A phenylalanine sat on a loop at one end of the binding site on the target, a DUF2147 domain-containing protein from Bacteroidota. From there the site ran across several strands to a group of loops rich in glycine and charged residues. A 77-residue minibinder covered this surface with its helices and an N-terminal loop.

Target sequence: MLRLFSLLLLTATLASTTLAQSKPDAILGEWLSPKKDSRLLIYQQAGKYFGKITWGTGGPAKDEKNPNPALRNRDLIGLVILNDFQHDGEQTWEGGTIYDPRDGKTYSCKMTLKDASNLSIRGYVGVSLFGRSEVWTKVKGASNQ

Starting binder sequence: SDDDYIYGLNISFAELRDQVSESLVKAQKLAKEEGDEKALEKIKKYAEKTIKDMKKLAGDDKADLKRIAEIEEKLDQ

Co-folded model of the target and the binder:
């Protein structure tokens, strides 16, 4: 008997096997938020992957919610919010974190390329089942700034 | 809401906290009704890990800690 609970707590492990292997550098470059109101540059440094805010509109300019008062006046543009990701050899970069300026909190995070132009970024607490994802789209033609 | 902060993902700790409450409490109720002891054990492990991480993220925020305590109480019923 299929249990409803199993459906509610699963299932990221099932796998999809649509696993086209992505190259480690496929994530590099600039990505546009789902609302098209901010951009992240994903880059590699010292064998790990990072992401910083490169552009955004409509929100506060400063990191006002940071739990450290000494950091609250820093600009959000240029802030590194994706830290320490490692490519898993397939379609996911994992083991990293995302800082959310909206609440000043840092969450566990993983990023999965759905295809060359669509990147799912998931922040979570505890297990990855308890999280929120957004799909960001690749920015082409680097003249966007 | 997400309209004033468009930088980053809009993860929202409050929304994750509520997602945890809804998912774990509902799953626990169903597992109890079916007598599914393996499911109850898995739910307990997920709840313990997630509650621990939520308390760490809440820090000293009294409203967050109060809400987390309410979730713990529901899971203990």
């Amino acid at each position: 008997m299929l249990r409803l609970f199993s459906l509610l707590l699963l299932t990221a492990t099932l796998a999809s096997t649509t696993l086209a292997q992505s190259k480690p550098d496929a994530i590099l470059g600039e990505w546009l938020s789902p609302k098209k109101d901010s951009r992240l540059l994903i880059y590699q440094q010292a064998g790990k992957y990072f992401g910083k805010i490169t552009w955004g509109t409509g929100g506060p300019a400063k990191d006002e919610k940071n739990p450290n008062p000494a950091l609250r006046n820093r600009d959000l543009i240029g802030l590194v919010i994706l830290n320490d990701f490692q490519h898993d050899g397939e379609q996911t970069w994992e083991g990293g974190t995302i800082y959310d300026p909206r609440d000043g909190k840092t969450y566990s995070c993983k990023m999965t390329l759905k295809d060359a132009s669509n990147l799912s970024i998931r922040g979570y607490v505890g297990v990855s089942l308890f999280g929120r994802s957004e799909v960001w789209t690749k920015v082409k033609g680097a003249s966007n700034q | 809401s997400d309209d004033d902060y468009i930088y980053g993902l809009n993860i929202s700790f409050a929304e994750l906290r509520d997602q945890v409450s809804e998912s774990l409490v509902k799953a626990q109720k169903l597992a109890k009704e079916e007598g599914d002891e393996k499911a109850l054990e898995k739910i307990k492990k997920y709840a313990e890990k997630t509650i621990k991480d939520m308390k760490k993220l809440a820090g000293d925020d009294k409203a967050d800690l109060k809400r987390i305590a309410e979730i713990e109480e529901k899971l203990d019923q």

All the structures were computer models, and every effect on binding was predicted from them rather than measured. The starting binder served as the first running best.

## Mutant 1: position 50

Consider isoleucine in place of Thr50. Relative to the running best, predicted affinity was neither raised nor lowered. Both side chains, in the binder's second helix, rested against target Phe130. Both are β-branched, and exchanging a hydroxyl for more hydrocarbon apparently offered little here. Thr50 was retained.

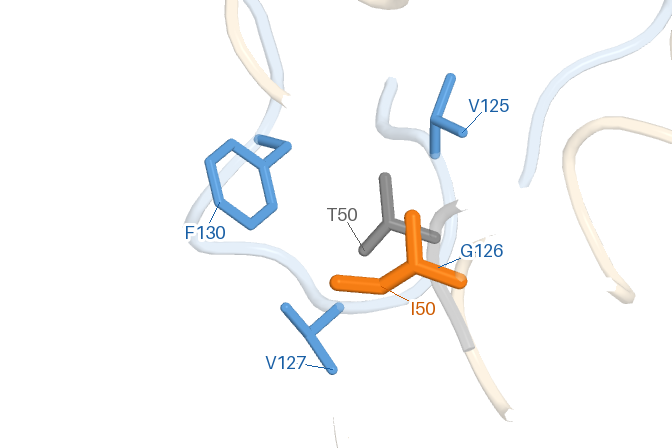
Isoleucine (new side chain, orange) in place of Thr50 (old side chain, gray), with target Val125, Gly126, Val127 and Phe130 in blue. Each close-up shows one of several predicted models, with close polar atoms joined by dashes; the description keeps to bonds found in a majority of the models.

## Mutant 2: position 6

With proline in place of Ile6, the binder's predicted hold on the target tightened. This loop residue kept its backbone hydrogen bond to target Ser38 and its contacts with Asp37 and Gly58, while trading Thr57 for Gly59. The proline ring restricts backbone rotation, and it may have held the binder's loop in a shape suited to this surface. The mutant became the running best.

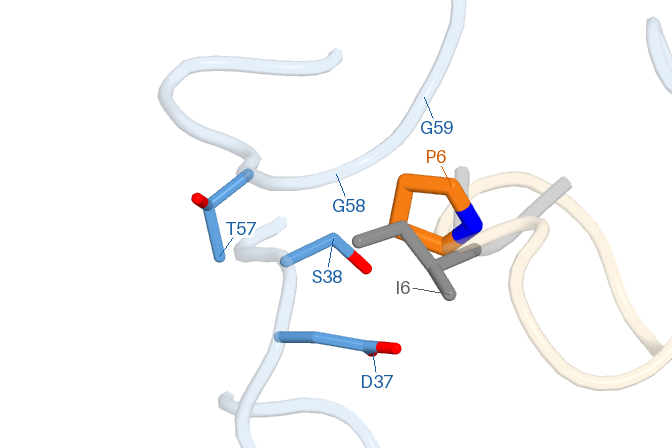
Proline in place of Ile6, with target Asp37, Ser38 and Thr57 to Gly59.

## Mutant 3: positions 6 and 16

Introduced into the running best, valine in place of Pro6 and glutamate in place of Leu16 produced a large loss in predicted binding. Valine kept the backbone bond to target Ser38 but lacked proline's packing. In the first helix, Leu16 had lain against target Tyr107, Val125 and Gly131, whereas glutamate only grazed that region. Burying a charge on a nonpolar patch is costly, although either mutation could have caused the loss. Neither was kept.

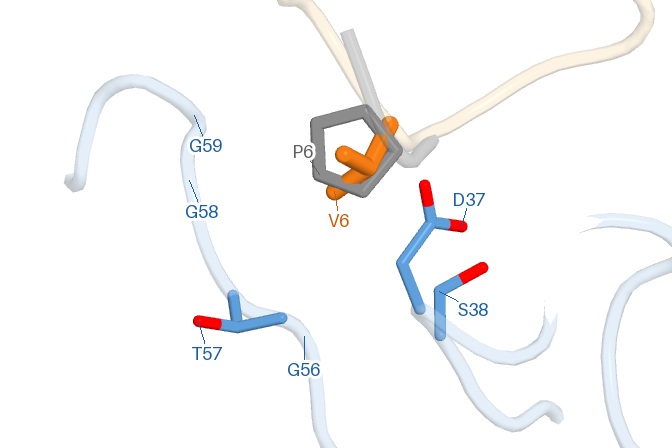
Valine in place of Pro6, with target Asp37, Ser38 and Gly56 to Gly59.

## Mutant 4: positions 12 and 57

Consider phenylalanine in place of Ser12, together with isoleucine in place of Leu57. Computed affinity was raised. Neither residue at loop position 12 made a lasting contact with the target. In the second helix, Ile57 lost leucine's backbone hydrogen bond to target Lys105 but touched Val125 as well as Lys105 and Tyr107. Its branching may have fitted that patch better, but this mutant could not apportion the credit. Both mutations were carried forward.

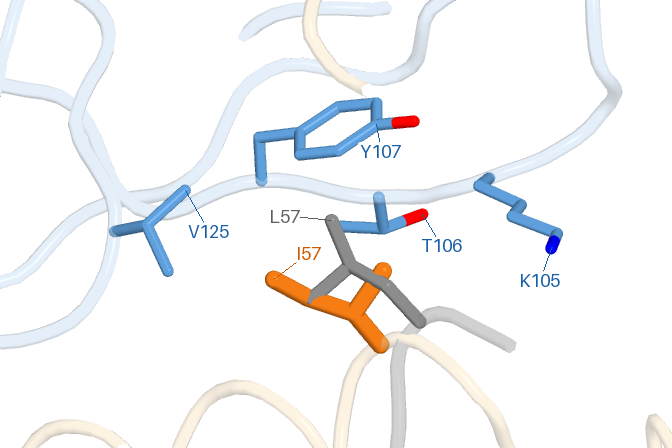
Isoleucine in place of Leu57, with target Lys105, Thr106, Tyr107 and Val125.

## Mutant 5: positions 57 and 61

With tyrosine in place of Ile57 and glutamate in place of Asp61, the modelled hold loosened greatly. Ile57 had nestled against target Lys105, Tyr107 and Val125, and the binder's loop residue Asp61 had formed a salt bridge with the same lysine. The mutant could not be placed reliably on the target, so no new contacts were available to explain the result. The running best stood.

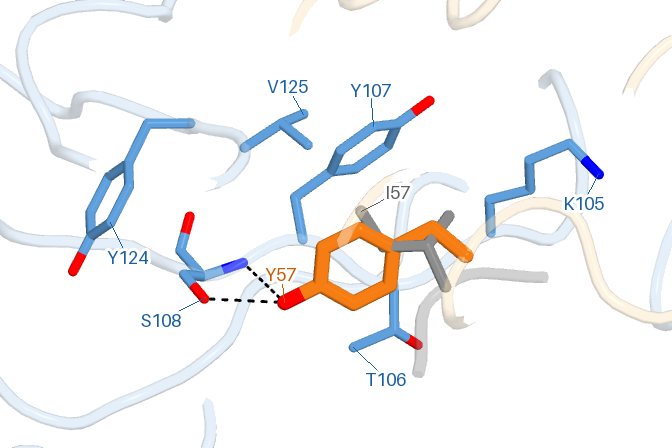
Tyrosine in place of Ile57, with target Lys105 to Ser108, Tyr124 and Val125.

## Mutant 6: position 8

Introduced into the binder's loop, histidine in place of Gly8 produced a large loss in predicted binding. Glycine had lightly brushed target Ile81, Ile98, Glu134 and Trp136, and histidine brushed only Glu134. Such faint contacts explained little. The loop may have needed glycine's small size, or backbone angles that other residues adopt poorly. Gly8 stayed.

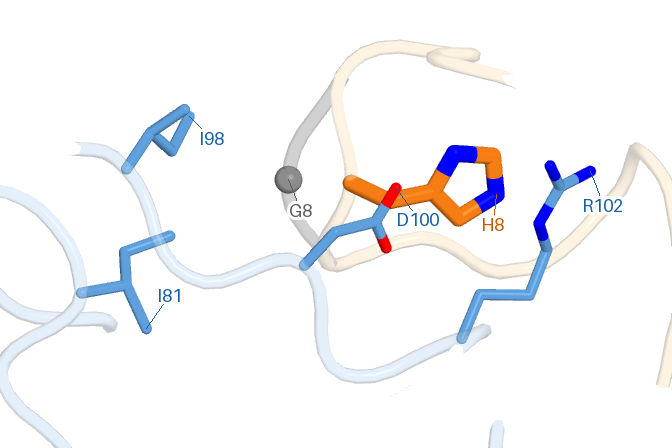
Histidine in place of Gly8, with target Ile81, Ile98, Asp100 and Arg102.

## Mutant 7: position 11

Consider methionine in place of Ile11. Expected affinity remained about level with the running best. In the binder's loop, isoleucine had leaned on target Arg132 and made a backbone hydrogen bond to Arg102. The longer, more flexible methionine reached target Tyr107 and Gly123, and its backbone bonded to Asp100. One arrangement seemed to be worth about as much as the other, and the mutation was not adopted.

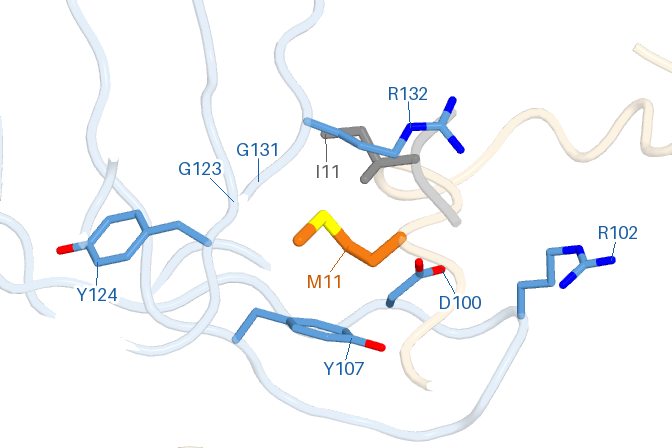
Methionine in place of Ile11, with target Asp100, Arg102, Tyr107, Gly123 and Arg132.

## Mutant 8: position 13

With aspartate in place of Phe13, the predicted hold loosened sharply. The phenylalanine, in the first helix, had covered target Tyr107 and Gly123. Aspartate instead formed a salt bridge with target Arg132, and binder Pro6, Tyr7 and Leu9 each lost some packing. An ion pair, which must compete with water, was probably poor compensation for a well-seated aromatic ring. Phe13 was retained.

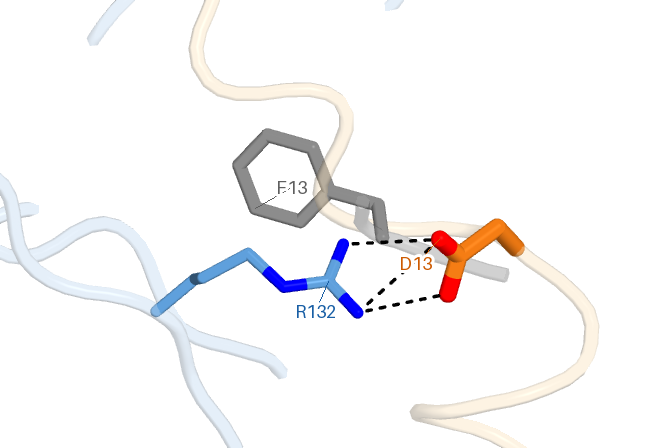
Aspartate in place of Phe13 near target Arg132, with the old binder laid onto the new pose.

## Mutant 9: positions 4 and 24

Introduced together, valine in place of Asp4 and glutamine in place of Leu24 produced a large loss in computed binding. Valine could not continue the loop's salt bridge to target Lys35. In the first helix, leucine had pressed against target Phe130, which the polar glutamine scarcely reached. A charge pair and a hydrophobic contact thus disappeared at once, leaving their separate costs unknown. Both mutations were set aside.

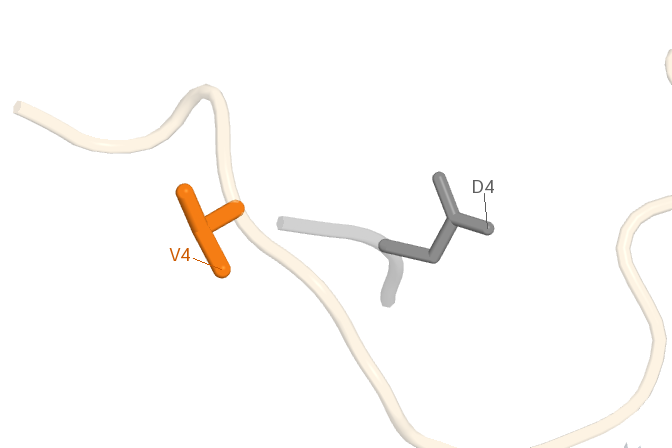
Valine in place of Asp4, with the old binder laid onto the new pose and no target residue near enough to draw.

## Mutant 10: position 57

Consider tyrosine in place of Ile57, this time alone. Predicted affinity was greatly lowered. Tyrosine still met target Tyr107 and Val125, but exchanged Lys105 for Thr106 and formed a hydrogen bond to Ser108. Meanwhile binder Asp53 lost its own bond to that serine, and binder Lys49 left target Val127. The large ring may have displaced its helical neighbours. This mutation sufficed for a loss like that of mutant 5, and Ile57 stayed.

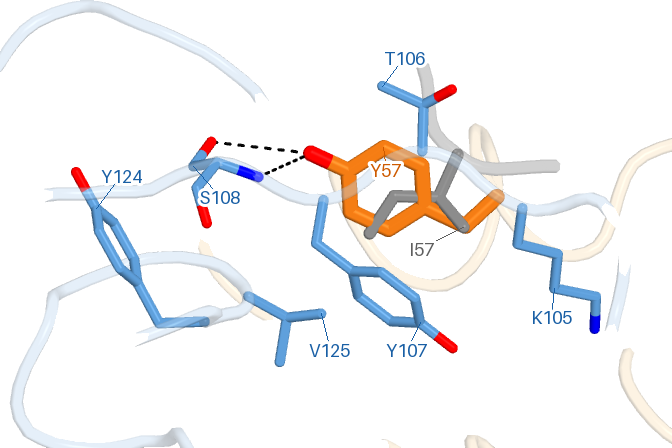
Tyrosine in place of Ile57, with target Thr106, Tyr107, Ser108 and Val125.

## Mutant 11: positions 7 and 49

With glutamate in place of Tyr7 and methionine in place of Lys49, the modelled hold loosened. Tyr7 had lain among target Ile53, Gly56, Gly59, Leu76 and Ile77. Glutamate abandoned the hydrophobic side chains for hydrogen bonds to the backbone of target Gly58 and Gly59, and the binder shifted. In the second helix, methionine kept contact with target Val127 but not Gly126. The missing ring was a plausible cause, though it was not tested alone. The running best was unchanged.

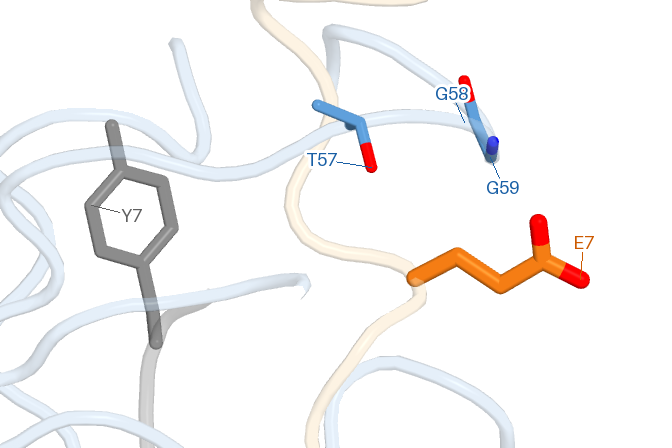
Glutamate in place of Tyr7 near target Thr57 to Gly59, with the old binder laid onto the new pose.

## Mutant 12: positions 6 and 53

Introduced into the running best, asparagine in place of Pro6 and leucine in place of Asp53 produced a steep loss in predicted binding. Asparagine hydrogen-bonded to target Asp37 but gave up Ser38, Gly58 and Gly59. In the second helix, Asp53 had bonded to target Ser108 and the backbone of Gly126, which leucine's hydrocarbon side chain could not do. Either site might have accounted for the result, and neither mutation was kept.

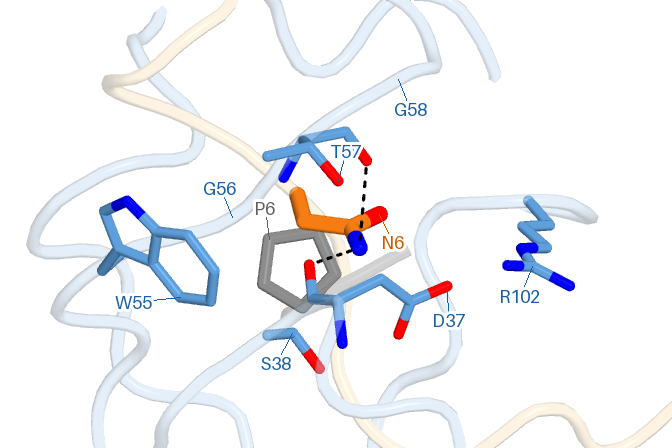
Asparagine in place of Pro6 near target Asp37, Ser38 and Gly58, with the old binder laid onto the new pose.

## Mutant 13: position 50

Consider serine in place of Thr50. Computed affinity was essentially unaltered. In this running best, threonine only skimmed target Val125, Gly126, Val127 and Phe130, and serine skimmed all but Val127. Together with the earlier isoleucine, this suggested a position tolerant of modest changes in size and polarity. Thr50 remained.

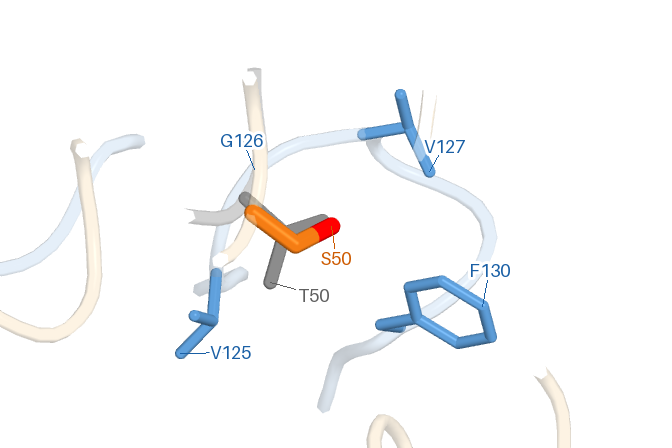
Serine in place of Thr50, with target Val125 to Val127 and Phe130.

## Mutant 14: positions 6 and 19

With isoleucine in place of both Pro6 and Gln19, the predicted hold became much looser. Ile6 touched target Gly56 and Thr57 and lacked the backbone bond to Ser38. In the first helix, Ile19 lost glutamine's hydrogen bond to target Arg132, which now paired with binder Glu15. Mutant 2 had already favored proline over isoleucine, but the contribution of position 19 was unresolved. Both mutations were discarded.

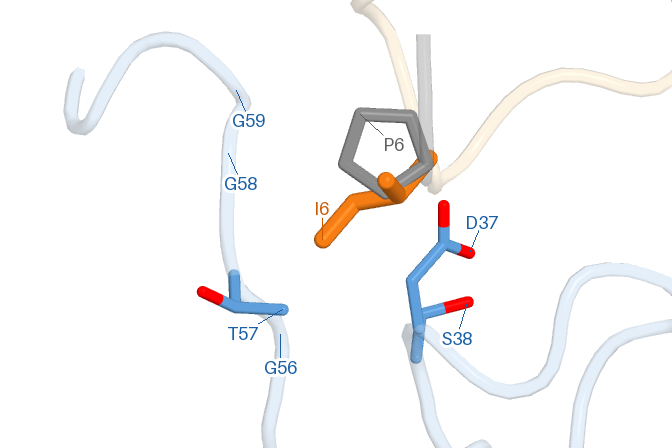
Isoleucine in place of Pro6, with target Asp37, Ser38 and Gly56 to Gly59.

## Mutant 15: position 6

Introduced alone, glycine in place of Pro6 produced a loss in expected binding. The backbone bond to target Ser38 survived, but the packing against Asp37, Gly58 and Gly59 did not. New hydrogen bonds from binder Tyr7 and Ile11 did not make up the difference. Since proline had outperformed both a bulkier residue and a smaller one, its compact, rigid ring probably mattered more than size alone. Pro6 was kept.

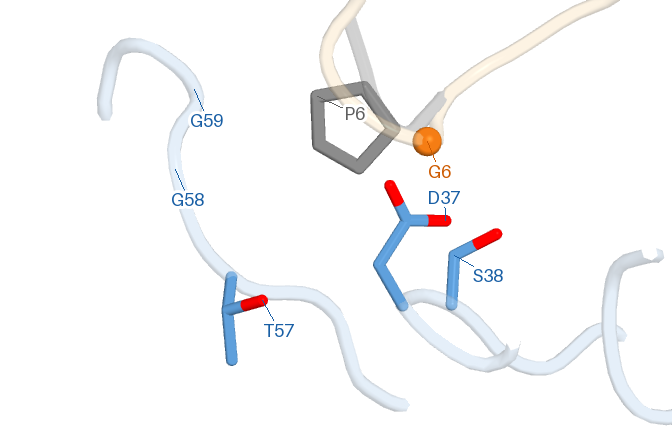
Glycine in place of Pro6, with target Asp37, Ser38 and Thr57 to Gly59.

## Mutant 16: positions 11 and 46

Consider methionine in place of Ile11, now with isoleucine in place of Tyr46. Relative to the running best, predicted affinity was raised. Methionine again reached target Tyr107 and Gly123 and bonded through its backbone to Asp100, while binder Asn10 gained contact with target Arg102. In the second helix, Ile46 kept tyrosine's contact with target Val127 but lost Phe130.

Methionine alone had been neutral, so the gain appeared to require Ile46, either by itself or in cooperation with Met11. The contacts did not reveal why. This double mutant became the running best.

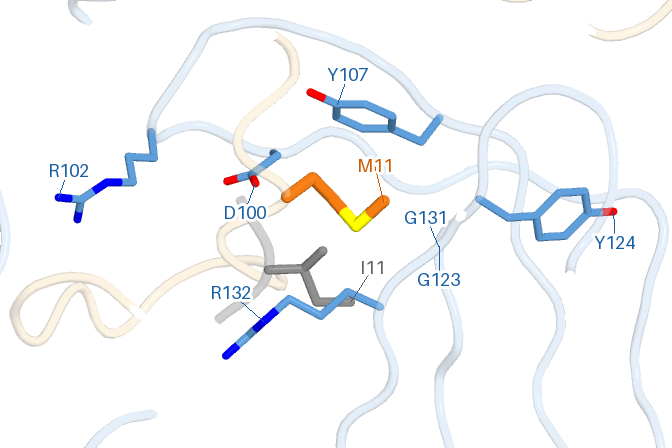
Methionine in place of Ile11, with target Asp100, Arg102, Tyr107 and Gly123.

## Mutant 17: positions 4 and 53

With glycine in place of Asp4 and tyrosine in place of Asp53, the modelled hold was about the same. Glycine forfeited the salt bridge to target Lys35. Tyrosine lost the hydrogen bonds to target Ser108 and Gly126 but lay against Val125 and Gly126, and binder Asp61 gained a salt bridge to target Lys105. Gains may have offset losses, and neither aspartate appeared indispensable. The running best stood.

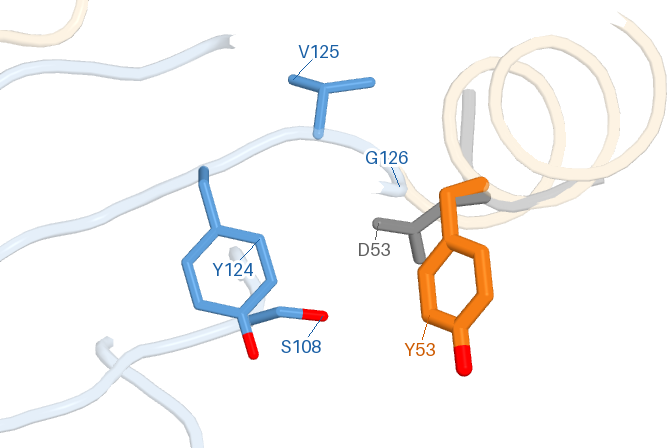
Tyrosine in place of Asp53, with target Ser108 and Tyr124 to Gly126.

## Mutant 18: position 12

Introduced into the running best, serine in place of Phe12 produced a gain in predicted binding. The phenylalanine had by now settled against target Arg102, which serine hardly touched. That arginine gained a salt bridge with binder Asp4 and a hydrogen bond to the backbone of binder Asn10. Removing the ring may have freed it for these polar partners. The mutation was kept, restoring the starting residue and suggesting that Ile57 had supplied the gain in mutant 4, although the backgrounds differed.

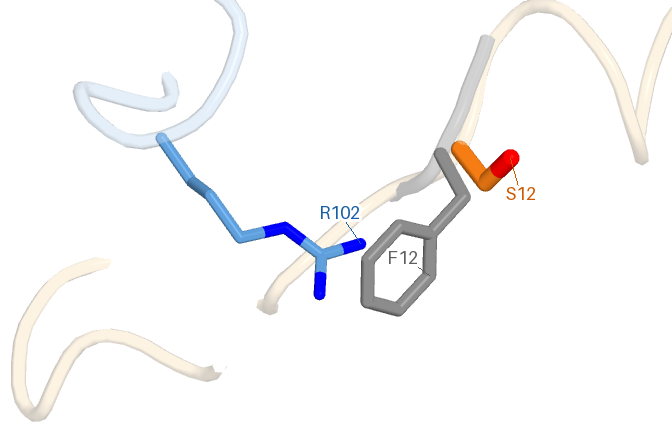
Serine in place of Phe12, with target Arg102.

## What the predictions favored

Mutant 18 was the best design overall, with predicted binding far better than that of the start. It differed from the starting binder by carrying Pro6, Met11, Ile46 and Ile57, and its interface was modelled with confidence.

Final binder sequence: SDDDYPYGLNMSFAELRDQVSESLVKAQKLAKEEGDEKALEKIKKIAEKTIKDMKKIAGDDKADLKRIAEIEEKLDQ

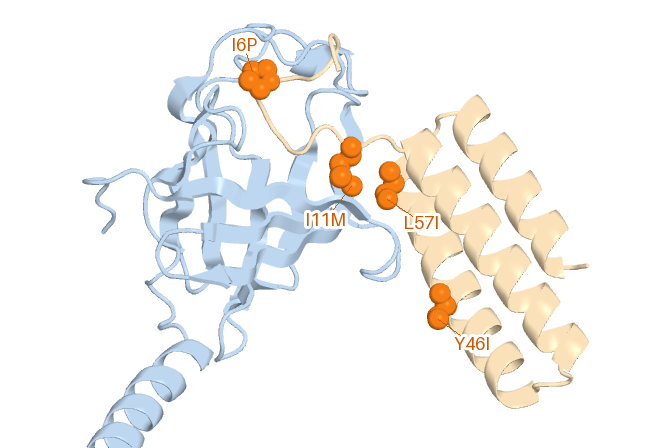
The final complex, with the target pale blue, the binder pale orange and side chains that differ from the start as orange spheres.

In the binder's loop, the predictions favored a rigid proline at position 6 against target Asp37, Gly58 and Gly59, and a glycine at 8. Binder Tyr7 and Leu9 supplied hydrophobic packing, position 11 accepted isoleucine or methionine, and a small serine was preferred to phenylalanine at 12, beside target Arg102.

In the helices, they favored an aromatic ring at 13 and a compact aliphatic side chain at 57, which joined binder Leu16 around target Tyr107. Binder Val20 and Leu24 covered target Phe130, and isoleucine at 46, paired with Met11, suited target Val127. Position 50 was permissive.

The clearest things to avoid were glycine at 6, histidine at 8, aspartate at 13 and a bulky tyrosine at 57. Less directly, the double mutants argued against charged or polar replacements at 7, 16 and 24, where the target offered a largely nonpolar surface.